The target is a bacterial type II toxin-antitoxin system toxin of the PemK/MazF family.

Target sequence: MHSGEIVLVDLVQSDGKTKRRPALLLRQMPPFNDWLLCGVSTQLHQEVAGFDIPLSSGQAYFKETGLLKDSIIRLGFLAVLPSRQIIGKIGTVPSEVISLALERLSLHLKP

Starting binder: GYRFEYEVEKVFDKEDGEIVYKIILDVYDEETGEFIQRSPAYDSEEENIEIGKEALKEFVLDQLN

Computed backbone of the complex, before any changes:
Amino acid sequence: MHSGEIVLVDLVQSDGKTKRRPALLLRQMPPFNDWLLCGVSTQLHQEVAGFDIPLSSGQAYFKETGLLKDSIIRLGFLAVLPSRQIIGKIGTVPSEVISLALERLSLHLKP
Amino acid sequence: GYRFEYEVEKVFDKEDGEIVYKIILDVYDEETGEFIQRSPAYDSEEENIEIGKEALKEFVLDQLN
């Protein structure tokens, strides 16, 4: 498992129900190396412009993501999960995308 | 409804030096027999293959909506 992988995980939604969905692996967290990850969603209307990152099917790297339709990386939809809860990998984003995600999160956390 | 066909291939991942089970799902229209969608290749560990098949099916069906 590496930063920039798109994986399937069970995430708890705002209604309290768990849904299996794609997520982007961001970084391992001390002390147990659990994964910080964020949800990936097809609900394009939820995009926060300038914060969330669109993944368009028209982009050259879209095939490598494993996603099947236009999506957004929801940087505010965060979880920290142990590796055993990450069910498997469907794809990756380019290093530029993971760098952008980490930069935006860092800036948001340190206003 | 849908008809689901799985393929599972055991592969040595040279980059990570690990054995990986790649799962691919093809989805067909049950009534017409037409091919609808192929999943991404899903990388699973051996003990998770059956859970991985179910996760991959749920993912593909969710994306078809």

Every structure and binding outcome here comes from computation, and none was measured.

## Ile51→Val

We begin in the binder's first helix with Ile51→Val. The isoleucine only grazed the target's Arg20 and Ile87. Predicted binding was essentially unchanged, so the starting design remained the running best. Valine grazed the same pair, suggesting that the missing carbon had contributed little.

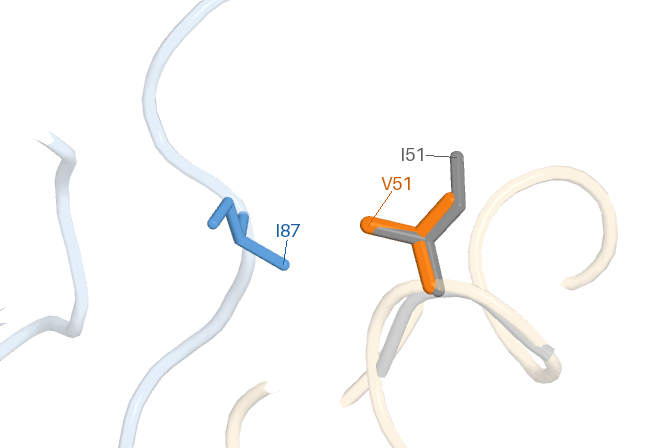
Ile51→Val beside the target's Ile87, with the old side chain gray, the new one orange and target residues blue. The close-ups each come from a single predicted structure, whose polar contacts are dashed; the text counts only contacts that most of the models share.

## Glu15→Arg

Next came Glu15→Arg, in a binder loop where the glutamate had no lasting contact with the target. This candidate was predicted to bind better and became the running best. Arginine brushed the target's His2, and elsewhere the binder's Ile51 settled against Ile87. Such modest contacts don't fully explain the gain.

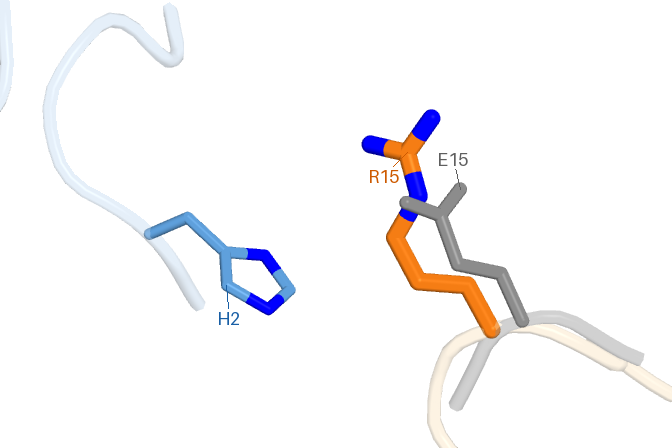
Glu15→Arg with the target's His2.

## Tyr42→Trp and Gln63→Asp

In the binder's fourth strand, Tyr42 lay against the target's Leu8, Gly88 and Ile90, hydrogen-bonding to the Gly88 backbone. The helix residue Gln63 rested on the target's Leu68 and bonded to its backbone. Swapping Tyr42→Trp and Gln63→Asp was computed to be strongly unfavorable, and the pair was dropped.

Tryptophan kept the packing and aspartate formed a salt bridge with the target's Lys69, but both hydrogen bonds vanished, and the binder's Phe59 left the target's Leu67. The larger ring or the shorter, charged side chain may have disturbed the fit.

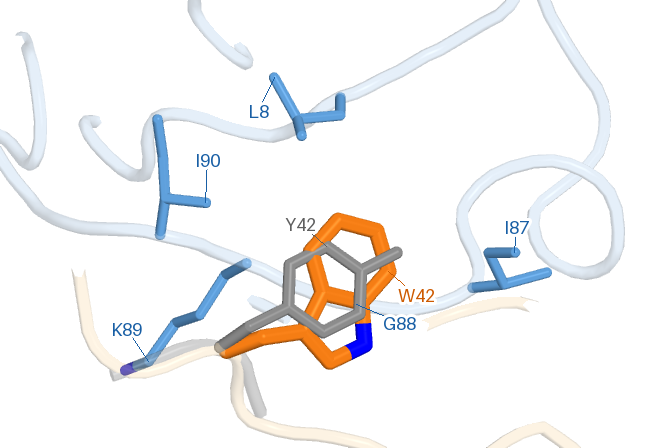
Tyr42→Trp among the target's Leu8, Ile87, Gly88, Lys89 and Ile90.

## Tyr42→Thr and Ala55→Phe

This candidate combined Tyr42→Thr, at that same strand site, with Ala55→Phe in the helix, where alanine touched the target's Arg20. It was predicted to bind worse and was set aside. Threonine lost the target's Leu8 and the Gly88 hydrogen bond, while phenylalanine spread across Leu8, Val9, Asp10, Arg20 and Ile87. Perhaps threonine was too short, or the new ring too bulky.

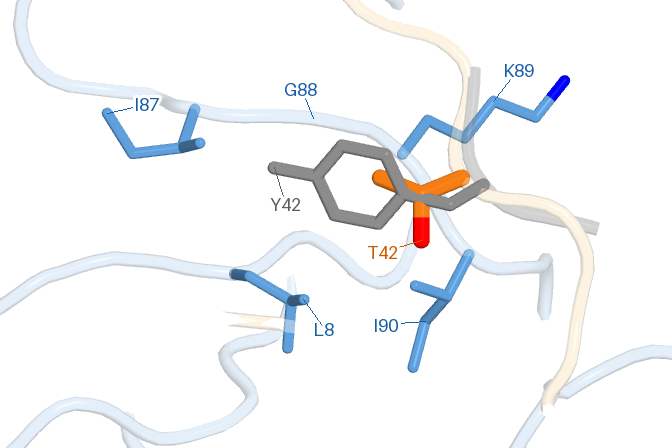
Tyr42→Thr with the target's Leu8, Gly88, Ile90 and their neighbors.

## Asp43→Tyr and Ser44→Val

Farther along the strand came Asp43→Tyr and Ser44→Val. Aspartate had both a backbone hydrogen bond and a salt bridge to the target's Lys89, while serine hardly reached Ile87. The result was predicted to bind far better, and both swaps entered the running best.

Tyrosine kept the backbone bond and leaned on Lys89, and valine packed against Ile87. The binder's Arg15 also gained a hydrogen bond to His2, though Tyr42 lost its bond to Gly88. Valine suits strands and nonpolar neighbors, which plausibly helped, but this candidate alone couldn't divide the credit.

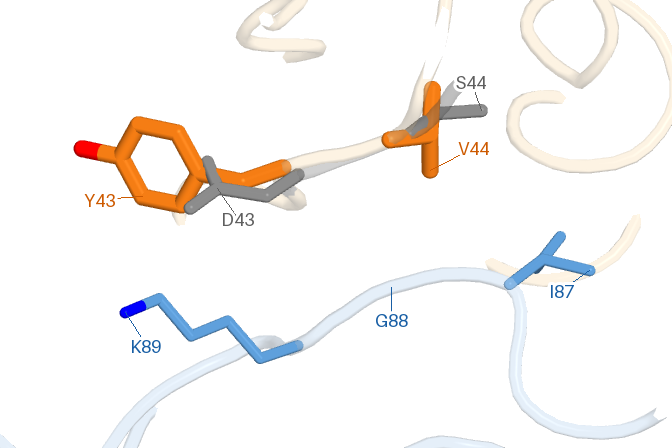
Asp43→Tyr and Ser44→Val opposite the target's Ile87, Gly88 and Lys89.

## Tyr42→Leu and Leu64→Ile

By now the binder's Tyr42 touched the target's Leu8 and the stretch from Ile87 to Ile90, whereas Leu64, near the helix end, had no regular partner. Tyr42→Leu with Leu64→Ile was computed to be favorable, giving a new running best.

Leucine kept all those contacts except Ile87, and Ile64 stayed off the target. The binder's Ala55 now met Ile87, and its Val60 met Leu68. A more compact side chain at 42 may have let the helix settle, although an indirect effect of Ile64 remained possible.

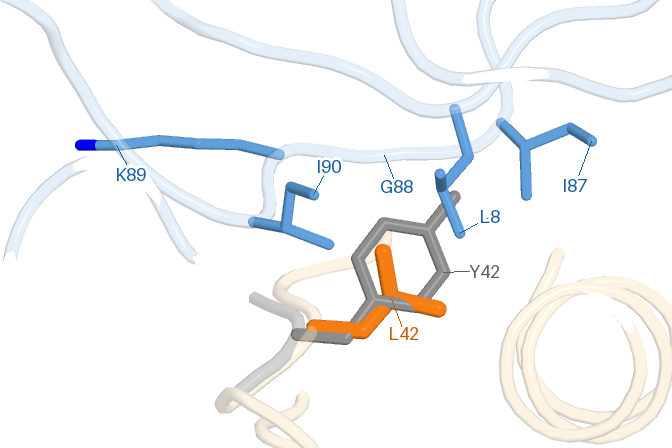
Tyr42→Leu against the target's Leu8 and Ile87 through Ile90.

## Gln63→Arg

Now consider Gln63→Arg alone. The binder's glutamine sat on the target's Leu68 and hydrogen-bonded to the backbones of Leu68 and Lys69. Predicted binding hardly moved, and glutamine stayed. Arginine bonded to the Leu67 backbone instead and lay along Leu68 and Lys69, while the binder's Val60 and Asn65 lost their contacts. Apparently one way of holding this loop could replace another.

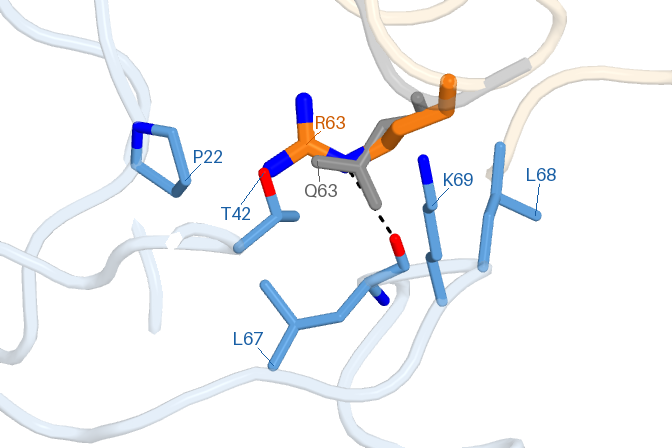
Gln63→Arg near the target's Pro22, Thr42, Leu67, Leu68 and Lys69.

## Glu58→Gln and Gln63→Arg

Here Gln63→Arg was joined by Glu58→Gln, at a helix position that formed a salt bridge with the target's Arg20. The pair was computed to be about neutral and wasn't kept. Arg63 behaved as before, and Gln58 only skimmed Arg20. Since arginine alone had also been neutral, the salt bridge seemed dispensable.

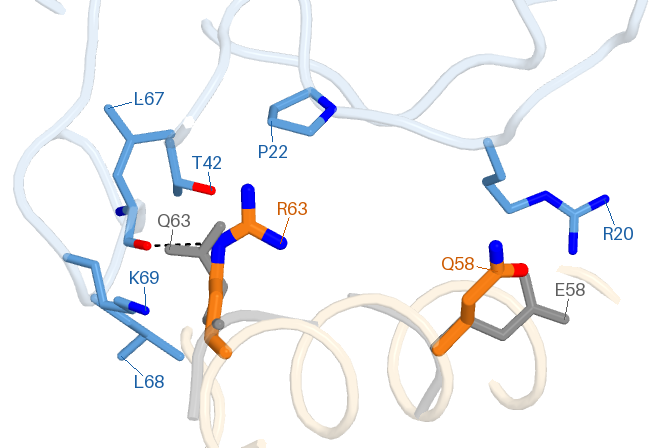
Gln63→Arg and Glu58→Gln with the target's Arg20, Leu67, Leu68 and Lys69.

## Glu54→Ile and Phe59→Thr

Two more helix swaps followed, Glu54→Ile and Phe59→Thr. Glutamate was at the fringe of the target's Arg20, while phenylalanine nestled among Leu8, Pro22, Leu67, Leu68 and Ile90. This candidate was predicted to bind far worse and was discarded. Ile54 remained peripheral, and Thr59 kept just a faint touch on Leu8. Emptying that hydrophobic patch was the likelier cause.

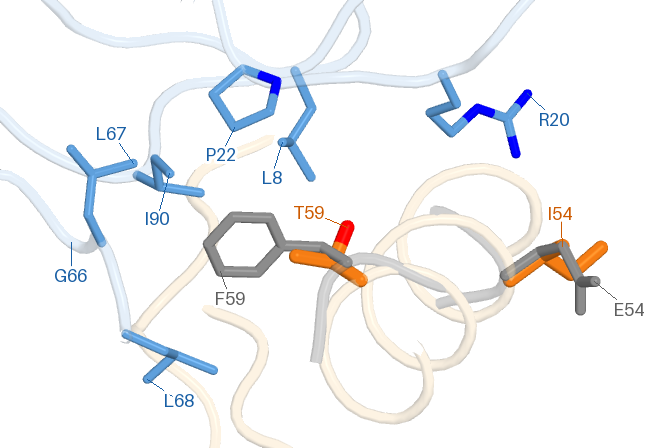
Phe59→Thr and Glu54→Ile with the target's Leu8, Arg20, Pro22, Leu67, Leu68 and Ile90.

## Arg38→Phe and Leu42→Tyr

Arg38, in the binder's third strand, lightly touched the target's Leu68, and Leu42 covered Leu8, Gly88, Lys89 and Ile90. Arg38→Phe with Leu42→Tyr was computed to be unfavorable, leaving the running best intact.

Phe38 made no closer contact. Tyrosine regained Ile87, but the binder's Ala55 and Val60 lost the packing that had arrived with leucine. That supported a preference for leucine, though Phe38 may have contributed.

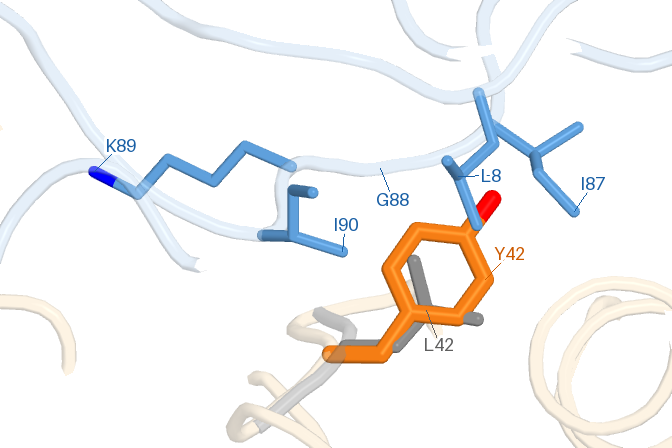
Leu42→Tyr facing the target's Leu8 and Ile87 through Ile90.

## Arg15→Lys and Phe59→Leu

The next pair was Arg15→Lys and Phe59→Leu. The binder's arginine touched and hydrogen-bonded to the target's His2, and its phenylalanine filled the hydrophobic patch. Binding was predicted to be worse, so neither swap survived. Lysine touched His2 without the bond, and leucine reached only Leu8 and Pro22. Either loss could matter, but hydrophobicity alone didn't seem to replace the ring's shape.

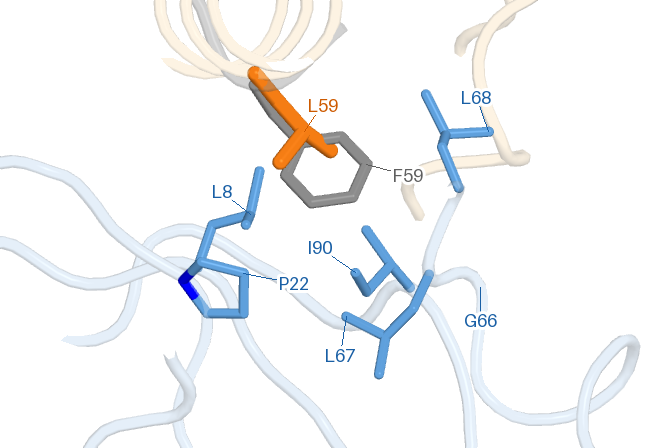
Phe59→Leu with the target's Leu8, Pro22, Leu67, Leu68 and Ile90.

## Gly52→Ile and Phe59→Tyr

What about Gly52→Ile with Phe59→Tyr? The helix glycine scarcely met the target's Ile87, and the phenylalanine had its five nonpolar partners. The combination was computed to be highly unfavorable and was rejected.

Ile52 gained no real packing. Tyrosine held only Leu8 and Pro22, and the binder's Leu42 lost Leu8 and Lys89. A hydroxyl may fit poorly in such an oily site, though added bulk at 52 could also have shifted the helix.

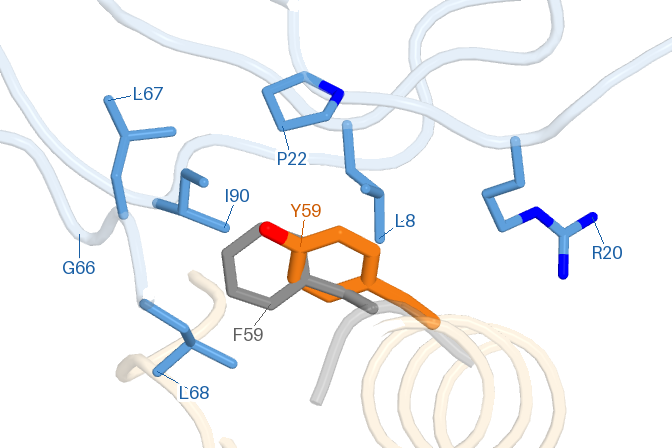
Phe59→Tyr near the target's Leu8, Pro22, Leu67, Leu68 and Ile90.

## Tyr43→Asp

Tyr43→Asp restored the original residue at a binder position whose only contact was now the backbone hydrogen bond to the target's Lys89. Predicted binding was about the same, and tyrosine stayed. Aspartate kept that bond. So the large gain from the earlier pair of swaps probably owed most to Val44.

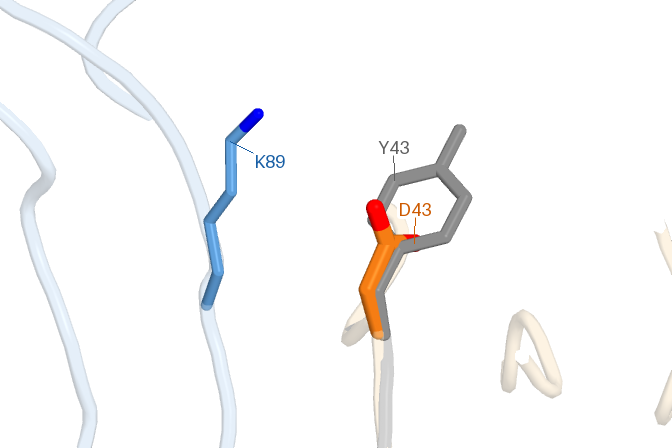
Tyr43→Asp beside the target's Lys89.

## Tyr43→Phe and Glu58→Asp

Tyr43→Phe and Glu58→Asp were conservative swaps at the binder's links to the target's Lys89 and Arg20, respectively. They made no appreciable difference to predicted binding and weren't adopted. Both the backbone bond and the salt bridge persisted, so neither the hydroxyl nor the longer acid appeared necessary.

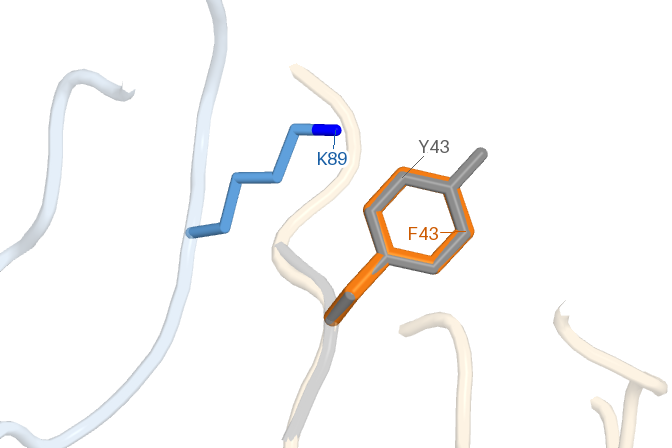
Tyr43→Phe next to the target's Lys89.

## Ala55→Phe and Glu58→Arg

Back in the helix, Ala55 rested on the target's Arg20 and Ile87, and Glu58 paired with Arg20. With Ala55→Phe and Glu58→Arg, the candidate was predicted to bind worse, and the running best stood.

Phenylalanine again added Leu8, Val9 and Asp10, while the binder's Val60 and Asn65 lost their contacts. Arg58 lay against Arg20, putting like charges together. Crowding, repulsion or both might have been responsible.

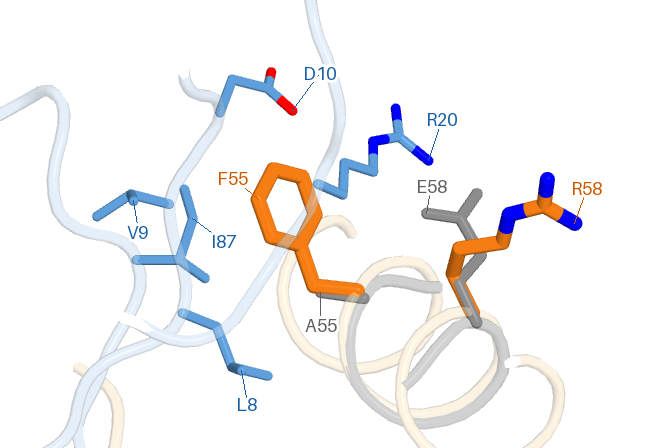
Ala55→Phe and Glu58→Arg with the target's Leu8, Val9, Asp10, Arg20 and Ile87.

## Tyr43→Met

Tyr43→Met put a flexible chain at the binder position backbone-bonded to the target's Lys89. The swap was computed to be neutral and was left out. Methionine made the same bond, suggesting that the ring was optional.

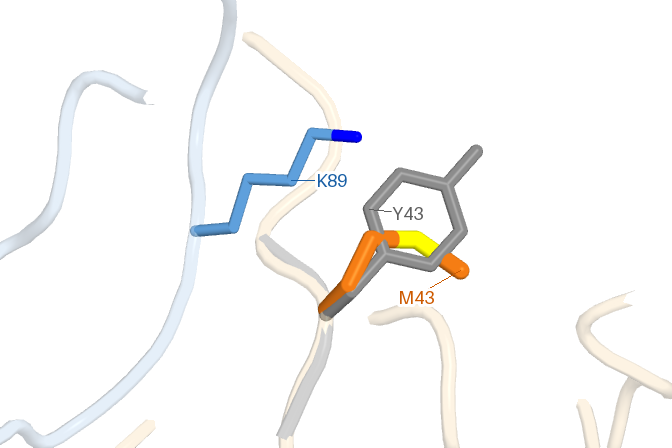
Tyr43→Met alongside the target's Lys89.

## Arg38→Lys and Tyr43→Thr

Arg38→Lys changed the binder residue at the edge of the target's Leu68, and Tyr43→Thr changed the backbone partner of Lys89. Predicted binding held level, and the running best was retained. Both contacts carried over, presumably because neither depended much on the side chain.

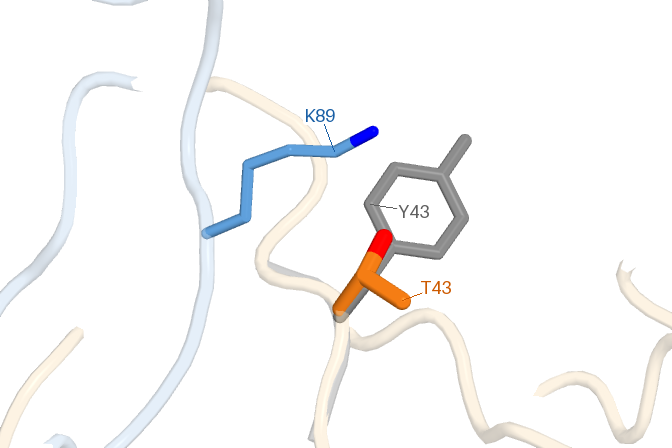
Tyr43→Thr across from the target's Lys89.

## Pro40→Leu and Leu42→Val

The binder's loop residue Pro40 sat against the target's Gly66, Leu68 and Ile90, close to Leu42 on Leu8, Gly88, Lys89 and Ile90. Pro40→Leu with Leu42→Val was computed to be unfavorable and wasn't carried forward.

Leu40 kept Gly66 but traded the two hydrophobic partners for the target's Lys63. Val42 lost Lys89 and, like threonine, fell short of Leu8. Either swap could have loosened the nonpolar packing.

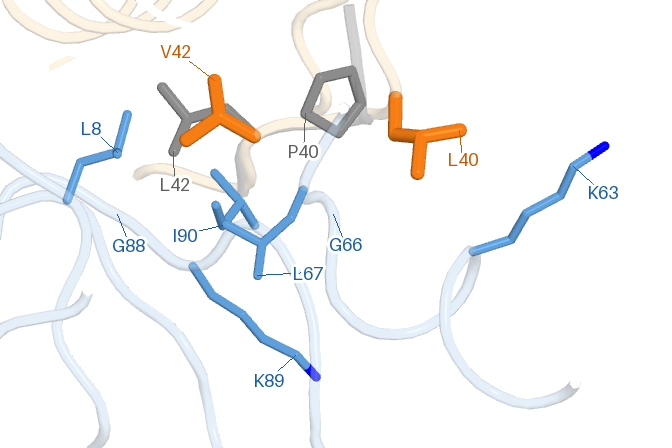
Leu42→Val and Pro40→Leu with the target's Leu8, Lys63, Gly66, Leu67, Gly88, Lys89 and Ile90.

## What the target wants

The best design overall carried Glu15→Arg, Tyr42→Leu, Asp43→Tyr, Ser44→Val and Leu64→Ile, and was predicted to bind far better than the start.

Final binder: GYRFEYEVEKVFDKRDGEIVYKIILDVYDEETGEFIQRSPALYVEEENIEIGKEALKEFVLDQIN

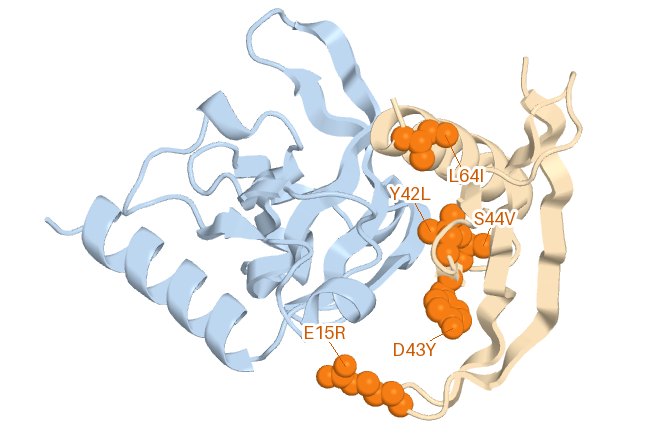
The final complex, with the target pale blue, the binder pale orange and side chains that differ from the start as orange spheres.

The predictions favored a closely fitted hydrophobic center. That meant phenylalanine at binder position 59, among the target's Leu8, Pro22, Leu67, Leu68 and Ile90, and leucine at 42, long enough to reach Leu8 without an aromatic ring's bulk. Valine at 44 covered the target's Ile87, supported by proline at 40 and a small alanine at 55.

Around that center, position 43 supplied a backbone bond to the target's Lys89 and accepted varied side chains. Arginine was favored at 15, near the target's His2. Glutamine or arginine at 63 could hold the target's Leu68 loop, and the salt bridge from 58 appeared optional.

The predictions argued against replacing Phe59, shrinking or enlarging Leu42, adding bulk at 55 and facing the target's Arg20 with another arginine. Each of those warnings came from paired swaps, so the individual blame remained an inference.